Side-chain replacements in a minibinder for a VapC ribonuclease

The target is a VapC toxin family PIN domain ribonuclease from Cytophagales.

Target sequence: MLVDTNVIIYVLNGNRELASLIHSKYAYLSVISELELLSFPKIDKKEEFVIHSFIRDMNLIELNDIIKRETIRLRRAYSLKLPDSIVAATALYLNCPLVTADSGFSRVTELDLRLVNPV

Starting binder sequence: QILEIFREALESFDEEAEEIAESESEDSIDNFRFLMLLFTVLGFRLVREIDEDDDEDDEEYDEELEELFNVYERKYDRLEKLFEKLKRKRRAAQ

A model of the two together, with the target as the first chain:
């Protein structure tokens, strides 16, 4: 499964159900999640260590030509913002479900979408 | 008593890691991966406690939290090495 940034944040904040869900399968994350987690202003070295540790425990999927072509197609087809297009394209590339709390992905009908409500 | 909770948690992860690594269970890789995830969550909680503690009146508490993070960092590195060893052992058993 590909896990979106919002789910990762819930797991890091102690959501046990989501932590168990990620553990049960090979969990992937896109380059978008890496960038979003590490781009917080004034991130300190302790935060960086813990975030890098989390990313290392996951399977990071880098951009490649296939994901880029899918990103362009999805962005045109569904009028997605660029980061969301990359996330959706990465899930399609992996041929796996996308786990997210963001219902905006519902309009991408090609996705195997697993919406979570962590509250 | 938050410091005691963190200290006890840090020690319990060492014990669980060794039990999983020695268990010879078919699930040992998955179990260890879950342990590493939970240990990462503990690290994030510790960082949040350090960031939320801006009380200048208790310098000893702040110093103990910082020391606990140094302990956490060293234990994470040890757990990662143990996990890599476990992965090699399982690969060799195939």
């Amino acid at each position: 499964m590909l896990v979106d940034t919002n789910v990762i944040i819930y797991v890091l904040n102690g959501n046990r159900e989501l932590a168990s869900l990620i553990h049960s399968k090979y969990a992937y994350l896109s380059v978008i999640s890496e960038l979003e987690l590490l781009s917080f202003p004034k991130i300190d070295k302790k935060e960086e260590f813990v975030i890098h540790s989390f990313i290392r425990d996951m399977n990071l999927i880098e951009l490649n030509d296939i994901i880029k072509r899918e990103t362009i197609r999805l962005r045109r087809a569904y009028s997605l913002k660029l980061p969301d297009s990359i996330v959706a394209a990465t899930a399609l590339y992996l041929n796996c479900p996308l786990v997210t709390a963001d219902s905006g992905f519902s309009r991408v009908t090609e996705l195997d979408l697993r919406l979570v409500n962590p509250v | 008593q938050i410091l005691e909770i963190f200290r006890e948690a840090l020690e319990s992860f060492d014990e669980e890691a060794e039990e999983i690594a020695e268990s010879e269970s078919e699930d040992s890789i998955d179990n260890f991966r879950f342990l590493m995830l939970l240990f990462t969550v503990l690290g994030f909680r510790l960082v949040r406690e350090i960031d939320e503690d801006d009380d200048e009146d208790d310098e000893e508490y702040d110093e103990e939290l910082e020391e606990l993070f140094n302990v956490y960092e060293r234990k994470y590195d040890r757990l990662e090495k143990l996990f890599e060893k476990l992965k090699r052992k399982r690969r060799a058993a195939q």

Every structure and every change in binding described here is a computed prediction, not a measurement.

What does Val47Ile do in the binder's second helix? Result: the modelled interaction gets weaker, and the starting design remains the running best. Valine lies against the target's Lys46 and Glu47. With isoleucine, just a methylene larger, the complex cannot be modelled reliably, so no contacts are available to explain the loss.

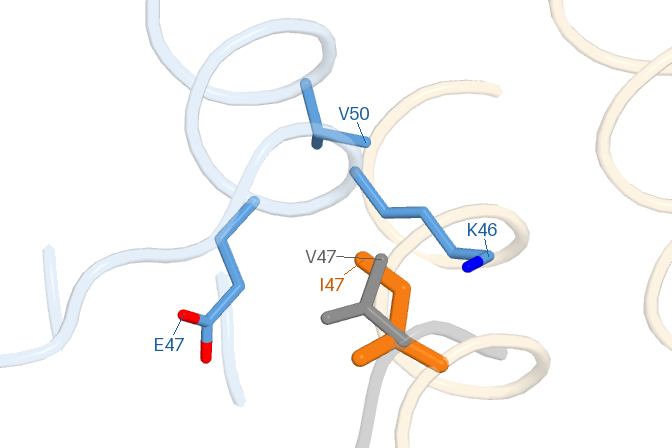
Val47Ile beside target Lys46, Glu47 and Val50, with the old side chain gray, the new one orange and target residues blue. The close-ups each come from a single predicted structure, whose polar contacts are dashed; the text counts only contacts that most of the models share.

How does Glu80His, in the third helix, fare? Result: it is predicted to be helpful and becomes the running best. Glutamate forms a salt bridge with the target's Arg56, whereas histidine rests against that arginine and hydrogen-bonds to it. Binder Met36 and Leu37 gain contacts while Thr40 loses a hydrogen bond, so the benefit may involve a wider adjustment of the interface.

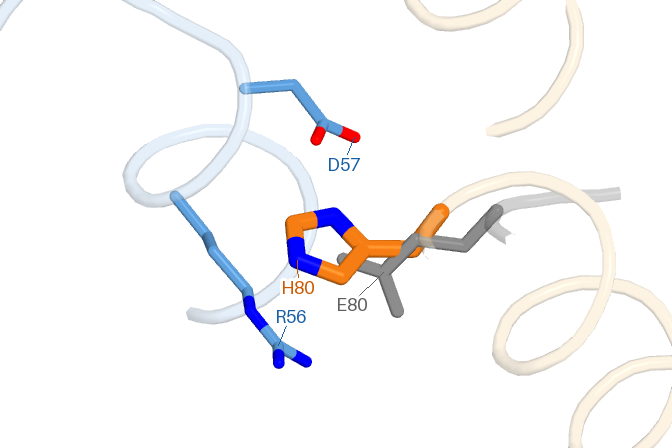
Glu80His with target Arg56 and Asp57.

What about Phe34Met, in the second helix? Result: predicted binding weakens, and Phe34 stays. The ring covers the target's Ala19, Ser20 and His23, but methionine reaches only His23. A slim, flexible chain probably covers this patch less well than a broad ring.

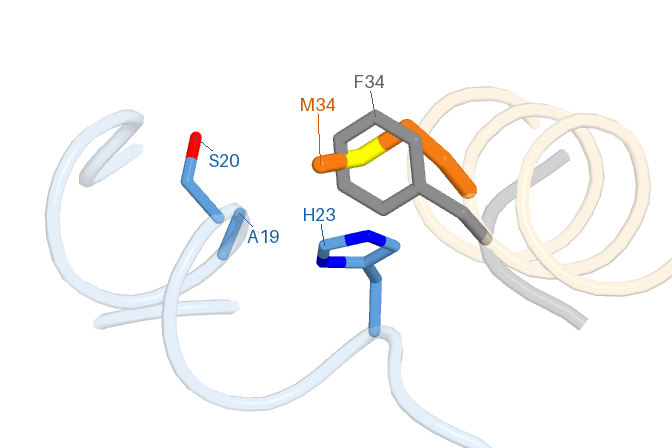
Phe34Met with target Ala19, Ser20 and His23.

Suppose two acids become amides, in Asp51Asn/Glu73Gln? Result: the modelled interaction gets stronger, and both are carried forward. Binder Asp51 sits near the target's Asp44 and Glu47, like charge against like, while neutral asparagine hydrogen-bonds to Asp44. Position 73 touches target Phe49 before and after. Relief of repulsion is a plausible reason, though neither replacement is tried alone.

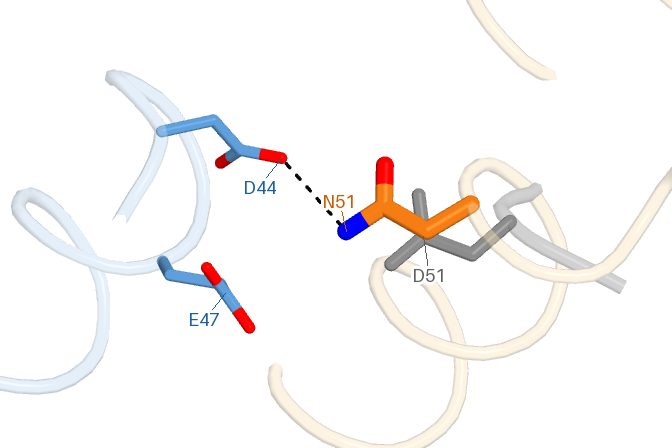
Asp51Asn with target Asp44 and Glu47.

What follows from Thr40His/Val41Ala/Val47Ile/Asp77Glu? Result: the set is predicted to be helpful, giving a new running best. His40 keeps threonine's contacts with the target's Ser53 and Phe54 and adds a hydrogen bond to Asp57. Position 41 shifts from target Val11 to Leu12. Glu77, longer than the uninvolved aspartate, reaches a salt bridge with target Arg56. Ile47 lies against Lys46 and Glu47 as valine did, so a replacement that fares badly alone can be accommodated in company. No single member can take the credit.

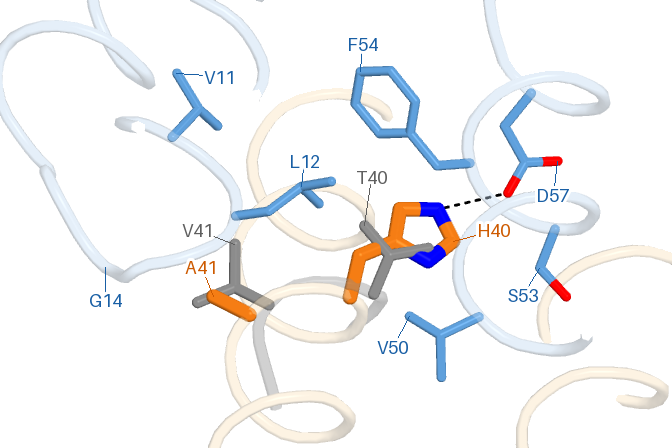
Thr40His and Val41Ala with target Val11, Leu12, Ser53, Phe54 and Asp57.

How does the binder take Arg33Lys/Ala41Leu/Arg48Glu/Phe69Leu? Result: the modelled interaction gets much weaker, and none is kept. In the running best, Arg33 lies along the target's His23, Ser24 and Lys25, Ala41 touches Leu12, Arg48 hydrogen-bonds to Asn13, and Phe69 meets Lys46 and Val50. The variant yields no dependable bound structure. Crowding at 41, charge reversal at 48 or a lost ring at 69 could each contribute.

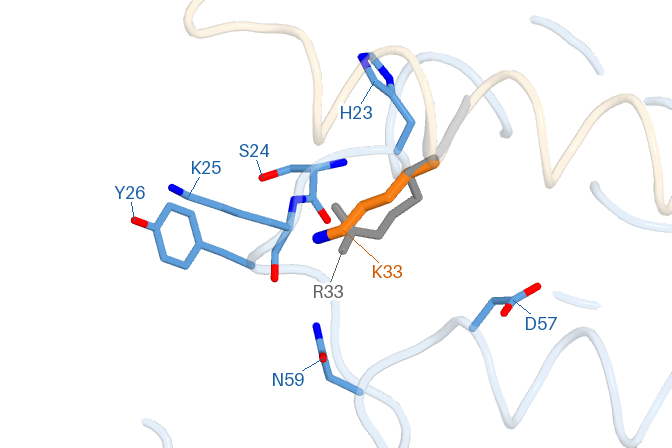
Arg33Lys, laid onto the earlier design's pose, with target His23, Ser24, Lys25 and Asp57.

And His40Phe/Ala41Val/Phe44Met/Glu66Arg? Result: this combination is predicted to be very harmful, and the running best stands. Phe40 finds hydrophobic partners in the target's Leu12, Val50, Ile51 and Phe54, but cannot make histidine's hydrogen bond to Asp57. Val41 only grazes the target, while Met44 keeps the old ring's partners. Arg66 forfeits the salt bridge with target Lys46 and puts a positive charge in its vicinity. The lost polar pairings may outweigh the added hydrophobic contact.

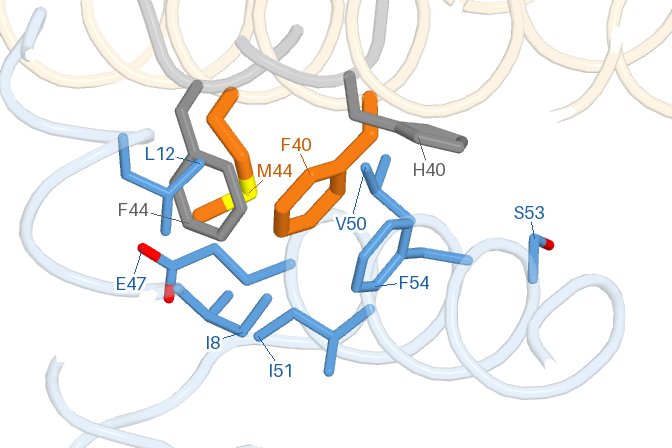
His40Phe and Phe44Met with target Leu12, Val50, Ile51, Ser53 and Phe54.

What happens with Ile29Met/Tyr76His? Result: the modelled interaction weakens, so neither is adopted. Ile29 brushes the target's Lys25, and methionine makes no lasting contact. Tyr76 lies against target Phe49, Ser53 and Asp57, hydrogen-bonding to Asp57 and the Ser53 backbone. The shorter histidine loses that backbone bond. It gains one to target Arg56, but binder His80 loses its own bond there, so this may be merely an exchange.

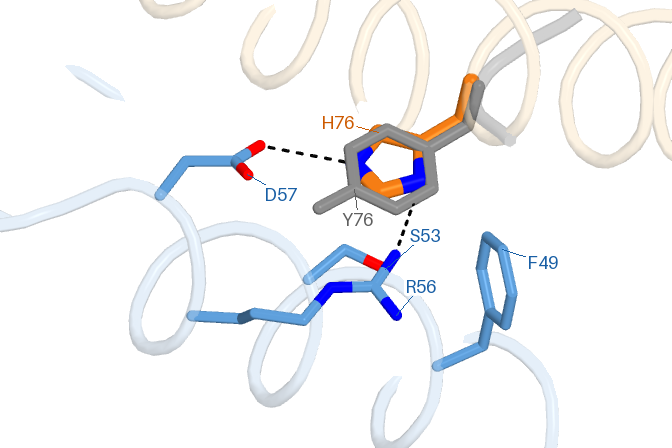
Tyr76His with target Phe49, Ser53, Arg56 and Asp57.

What if the pairing is Gln73Asn/Tyr76His? Result: predicted binding falls sharply, and the variant is set aside. Asn73 still touches the target's Phe49, as glutamine does. His76 keeps the bond to Asp57 but loses both Phe49 and the Ser53 backbone bond. The two variants containing His76 suggest that tyrosine's reach matters, although neither isolates it.

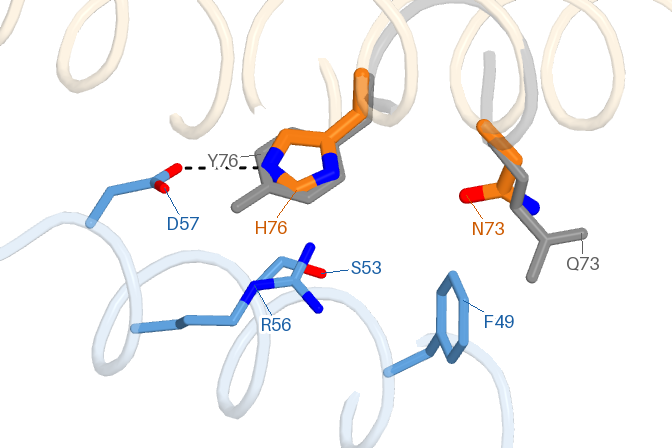
Gln73Asn and Tyr76His with target Phe49, Ser53, Arg56 and Asp57.

What does a charge reversal late in the third helix, Arg90Glu, bring? Result: the modelled interaction gets stronger, and Glu90 joins the running best. Arginine has no persistent partner on the target, whereas glutamate forms a salt bridge with Lys25. Binder Ile29 also settles against that lysine. Matching the target's charge at the rim is the likely benefit.

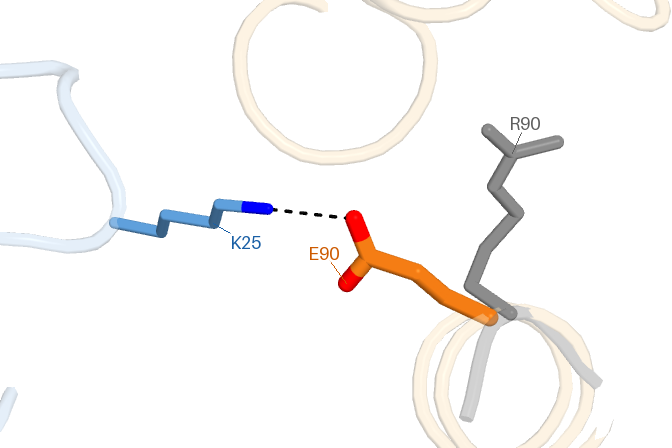
Arg90Glu with target Lys25.

Where does Glu22Asn/Phe34Leu/Asn70Glu/Lys75Leu lead? Result: it is predicted to be harmless but no real gain, so the running best is unchanged. Binder positions 22, 70 and 75 stay clear of the target with either side chain. Leu34 retains the target's Ala19 and His23 while giving up Ser20. In this company, leucine seems to cover enough of the patch to stand in for the ring.

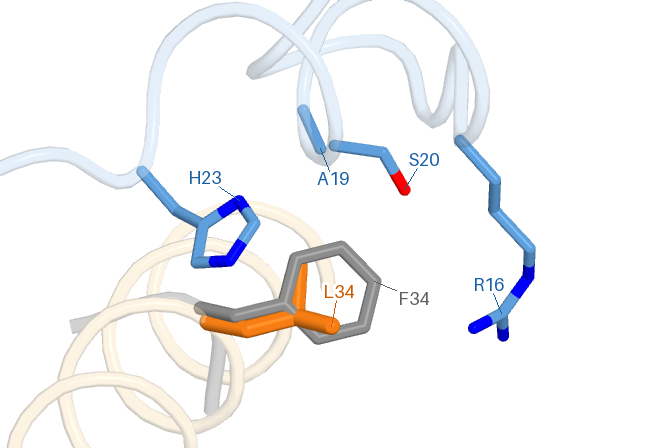
Phe34Leu with target Arg16, Ala19, Ser20 and His23.

How about Arg33Phe/Phe34Trp/Tyr72Arg? Result: the modelled interaction becomes far weaker, and all three are dropped. Phe33 spreads over the target's His23, Ser24, Ala27 and Met58 but cannot replace arginine's hydrogen bond to the Asp57 backbone. Trp34, despite its size, misses Ser20. Tyr72 rests on target Phe49 and Val50, whereas arginine only skims Val50, and binder Tyr76 loses Phe49 too. Uncovering that hydrophobic surface may be part of the cost.

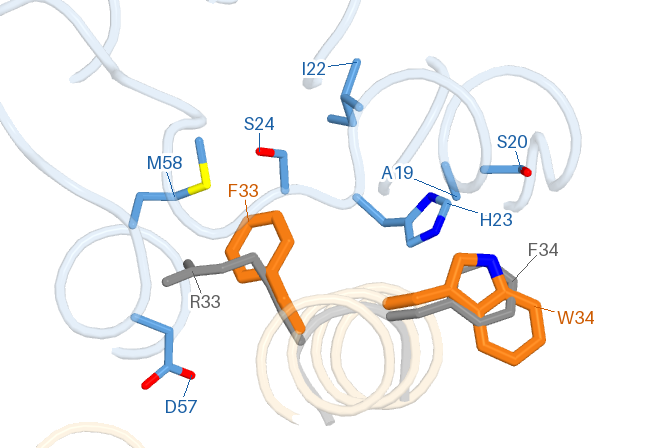
Arg33Phe and Phe34Trp with target Ala19, Ser20, His23, Ser24, Asp57 and Met58.

What comes of Phe44Met/Leu82Lys/Phe83Leu? Result: together they are predicted to be helpful, and they enter the running best. Met44 keeps the target's Leu12 and Val50 but releases Glu47 and Ile51. Position 82 makes no lasting contact either way, and Leu83 has less hold on target Asp57 than phenylalanine had. Binder Arg33 gains a hydrogen bond to the His23 backbone, but the contacts do not clearly explain the improvement. Evidently Met44, also part of an earlier losing variant, can be accommodated.

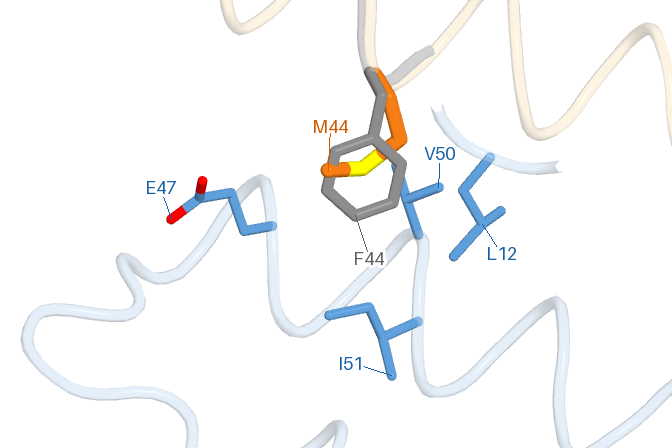
Phe44Met with target Leu12, Glu47, Val50 and Ile51.

What does Phe34Val do by itself? Result: it is predicted to be strongly harmful, and phenylalanine remains. Valine loses the target's Ala19 and Ser20, keeping only His23, and binder Ile29, Arg33 and Leu37 also shed contacts. Like methionine, it leaves Ala19 uncovered, whereas the tolerated leucine does not. Covering Ala19 may therefore matter, though it does not rescue the variant containing tryptophan.

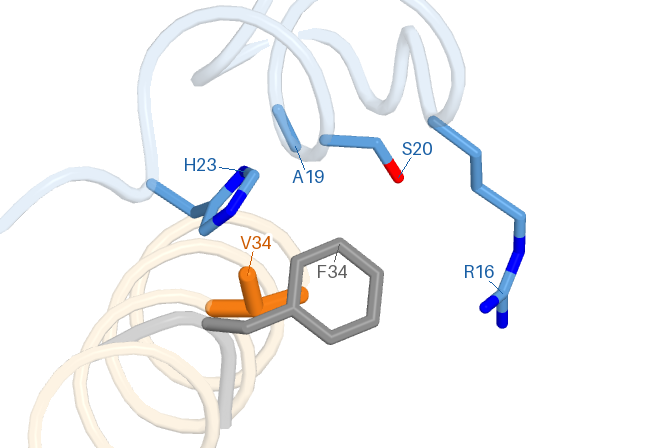
Phe34Val with target Arg16, Ala19, Ser20 and His23.

What is the effect of Gly43Leu, in the second helix? Result: the modelled interaction gets much weaker, so glycine stays. Glycine scarcely meets the target's Val50, and leucine makes firm contact with it. However, binder Phe69 loses Val50, and Tyr72 loses both Val50 and Phe49. The new side chain probably takes up room that lets those rings reach the target.

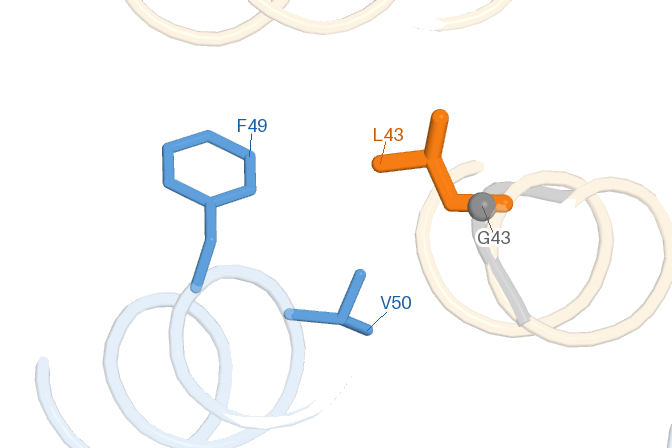
Gly43Leu with target Phe49 and Val50.

How does Ala41Asp/Ile47Leu/Glu66Leu turn out? Result: predicted binding drops steeply, and the running best holds. Asp41 trades alanine's contact with target Leu12 for a hydrogen bond to the Gly14 backbone, bringing charge to a hydrophobic spot. Leu47 keeps Lys46 and Glu47 but loses Val50. Leu66 gives up the salt bridge to Lys46, and binder Ile50 and Asn51 lose their holds on Lys46 and Asp44, respectively. Any of these could contribute.

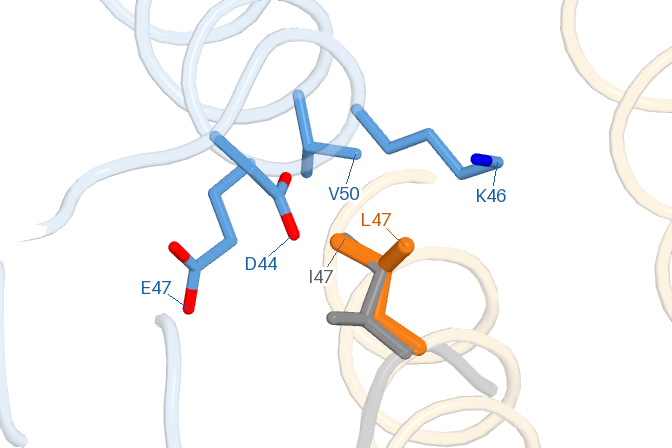
Ile47Leu with target Asp44, Lys46, Glu47 and Val50.

The overall best design carries Thr40His/Val41Ala/Phe44Met/Val47Ile/Asp51Asn/Glu73Gln/Asp77Glu/Glu80His/Leu82Lys/Phe83Leu/Arg90Glu. It is predicted to bind far better than the starting design, with a confidently modelled interface.

Final binder sequence: QILEIFREALESFDEEAEEIAESESEDSIDNFRFLMLLFHALGMRLIREINEDDDEDDEEYDEELEELFNVYQRKYERLHKKLEKLKRKERAAQ

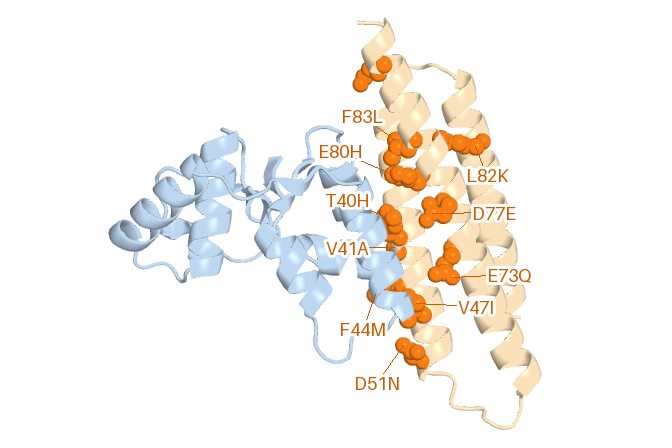
The whole final complex, with the target pale blue, the binder pale orange and side chains that differ from the start as orange spheres.

What, then, does this target want? The predictions favor a hydrophobic core of contacts from the binder's second and third helices. Phe34 covers the target's Ala19, Ser20 and His23, with leucine a possible substitute, and Leu37 lies against Val11, Ile22 and Phe54. Ala41 and Met44 meet Leu12. Ile47 and the rings of Phe69, Tyr72 and Tyr76 cover the surface around Lys46, Phe49 and Val50, with Gly43 leaving them room.

Around that core, the predictions favor matched polar partners: binder Arg33 for exposed target backbone, His40 and Tyr76 for Asp57, Glu77 and His80 for Arg56, neutral Asn51 for Asp44, and Glu66 and Glu90 for Lys46 and Lys25. The clearest evidence, from single replacements, supports Phe34, Gly43, His80 and Glu90. The predictions argue against valine or methionine at 34 and bulk at 43. Less certainly, they also argue against shortening Tyr76, removing the acid at 66, placing charge at 41 or 72, and trading hydrogen bonds at 33 or 40 for hydrophobic contact.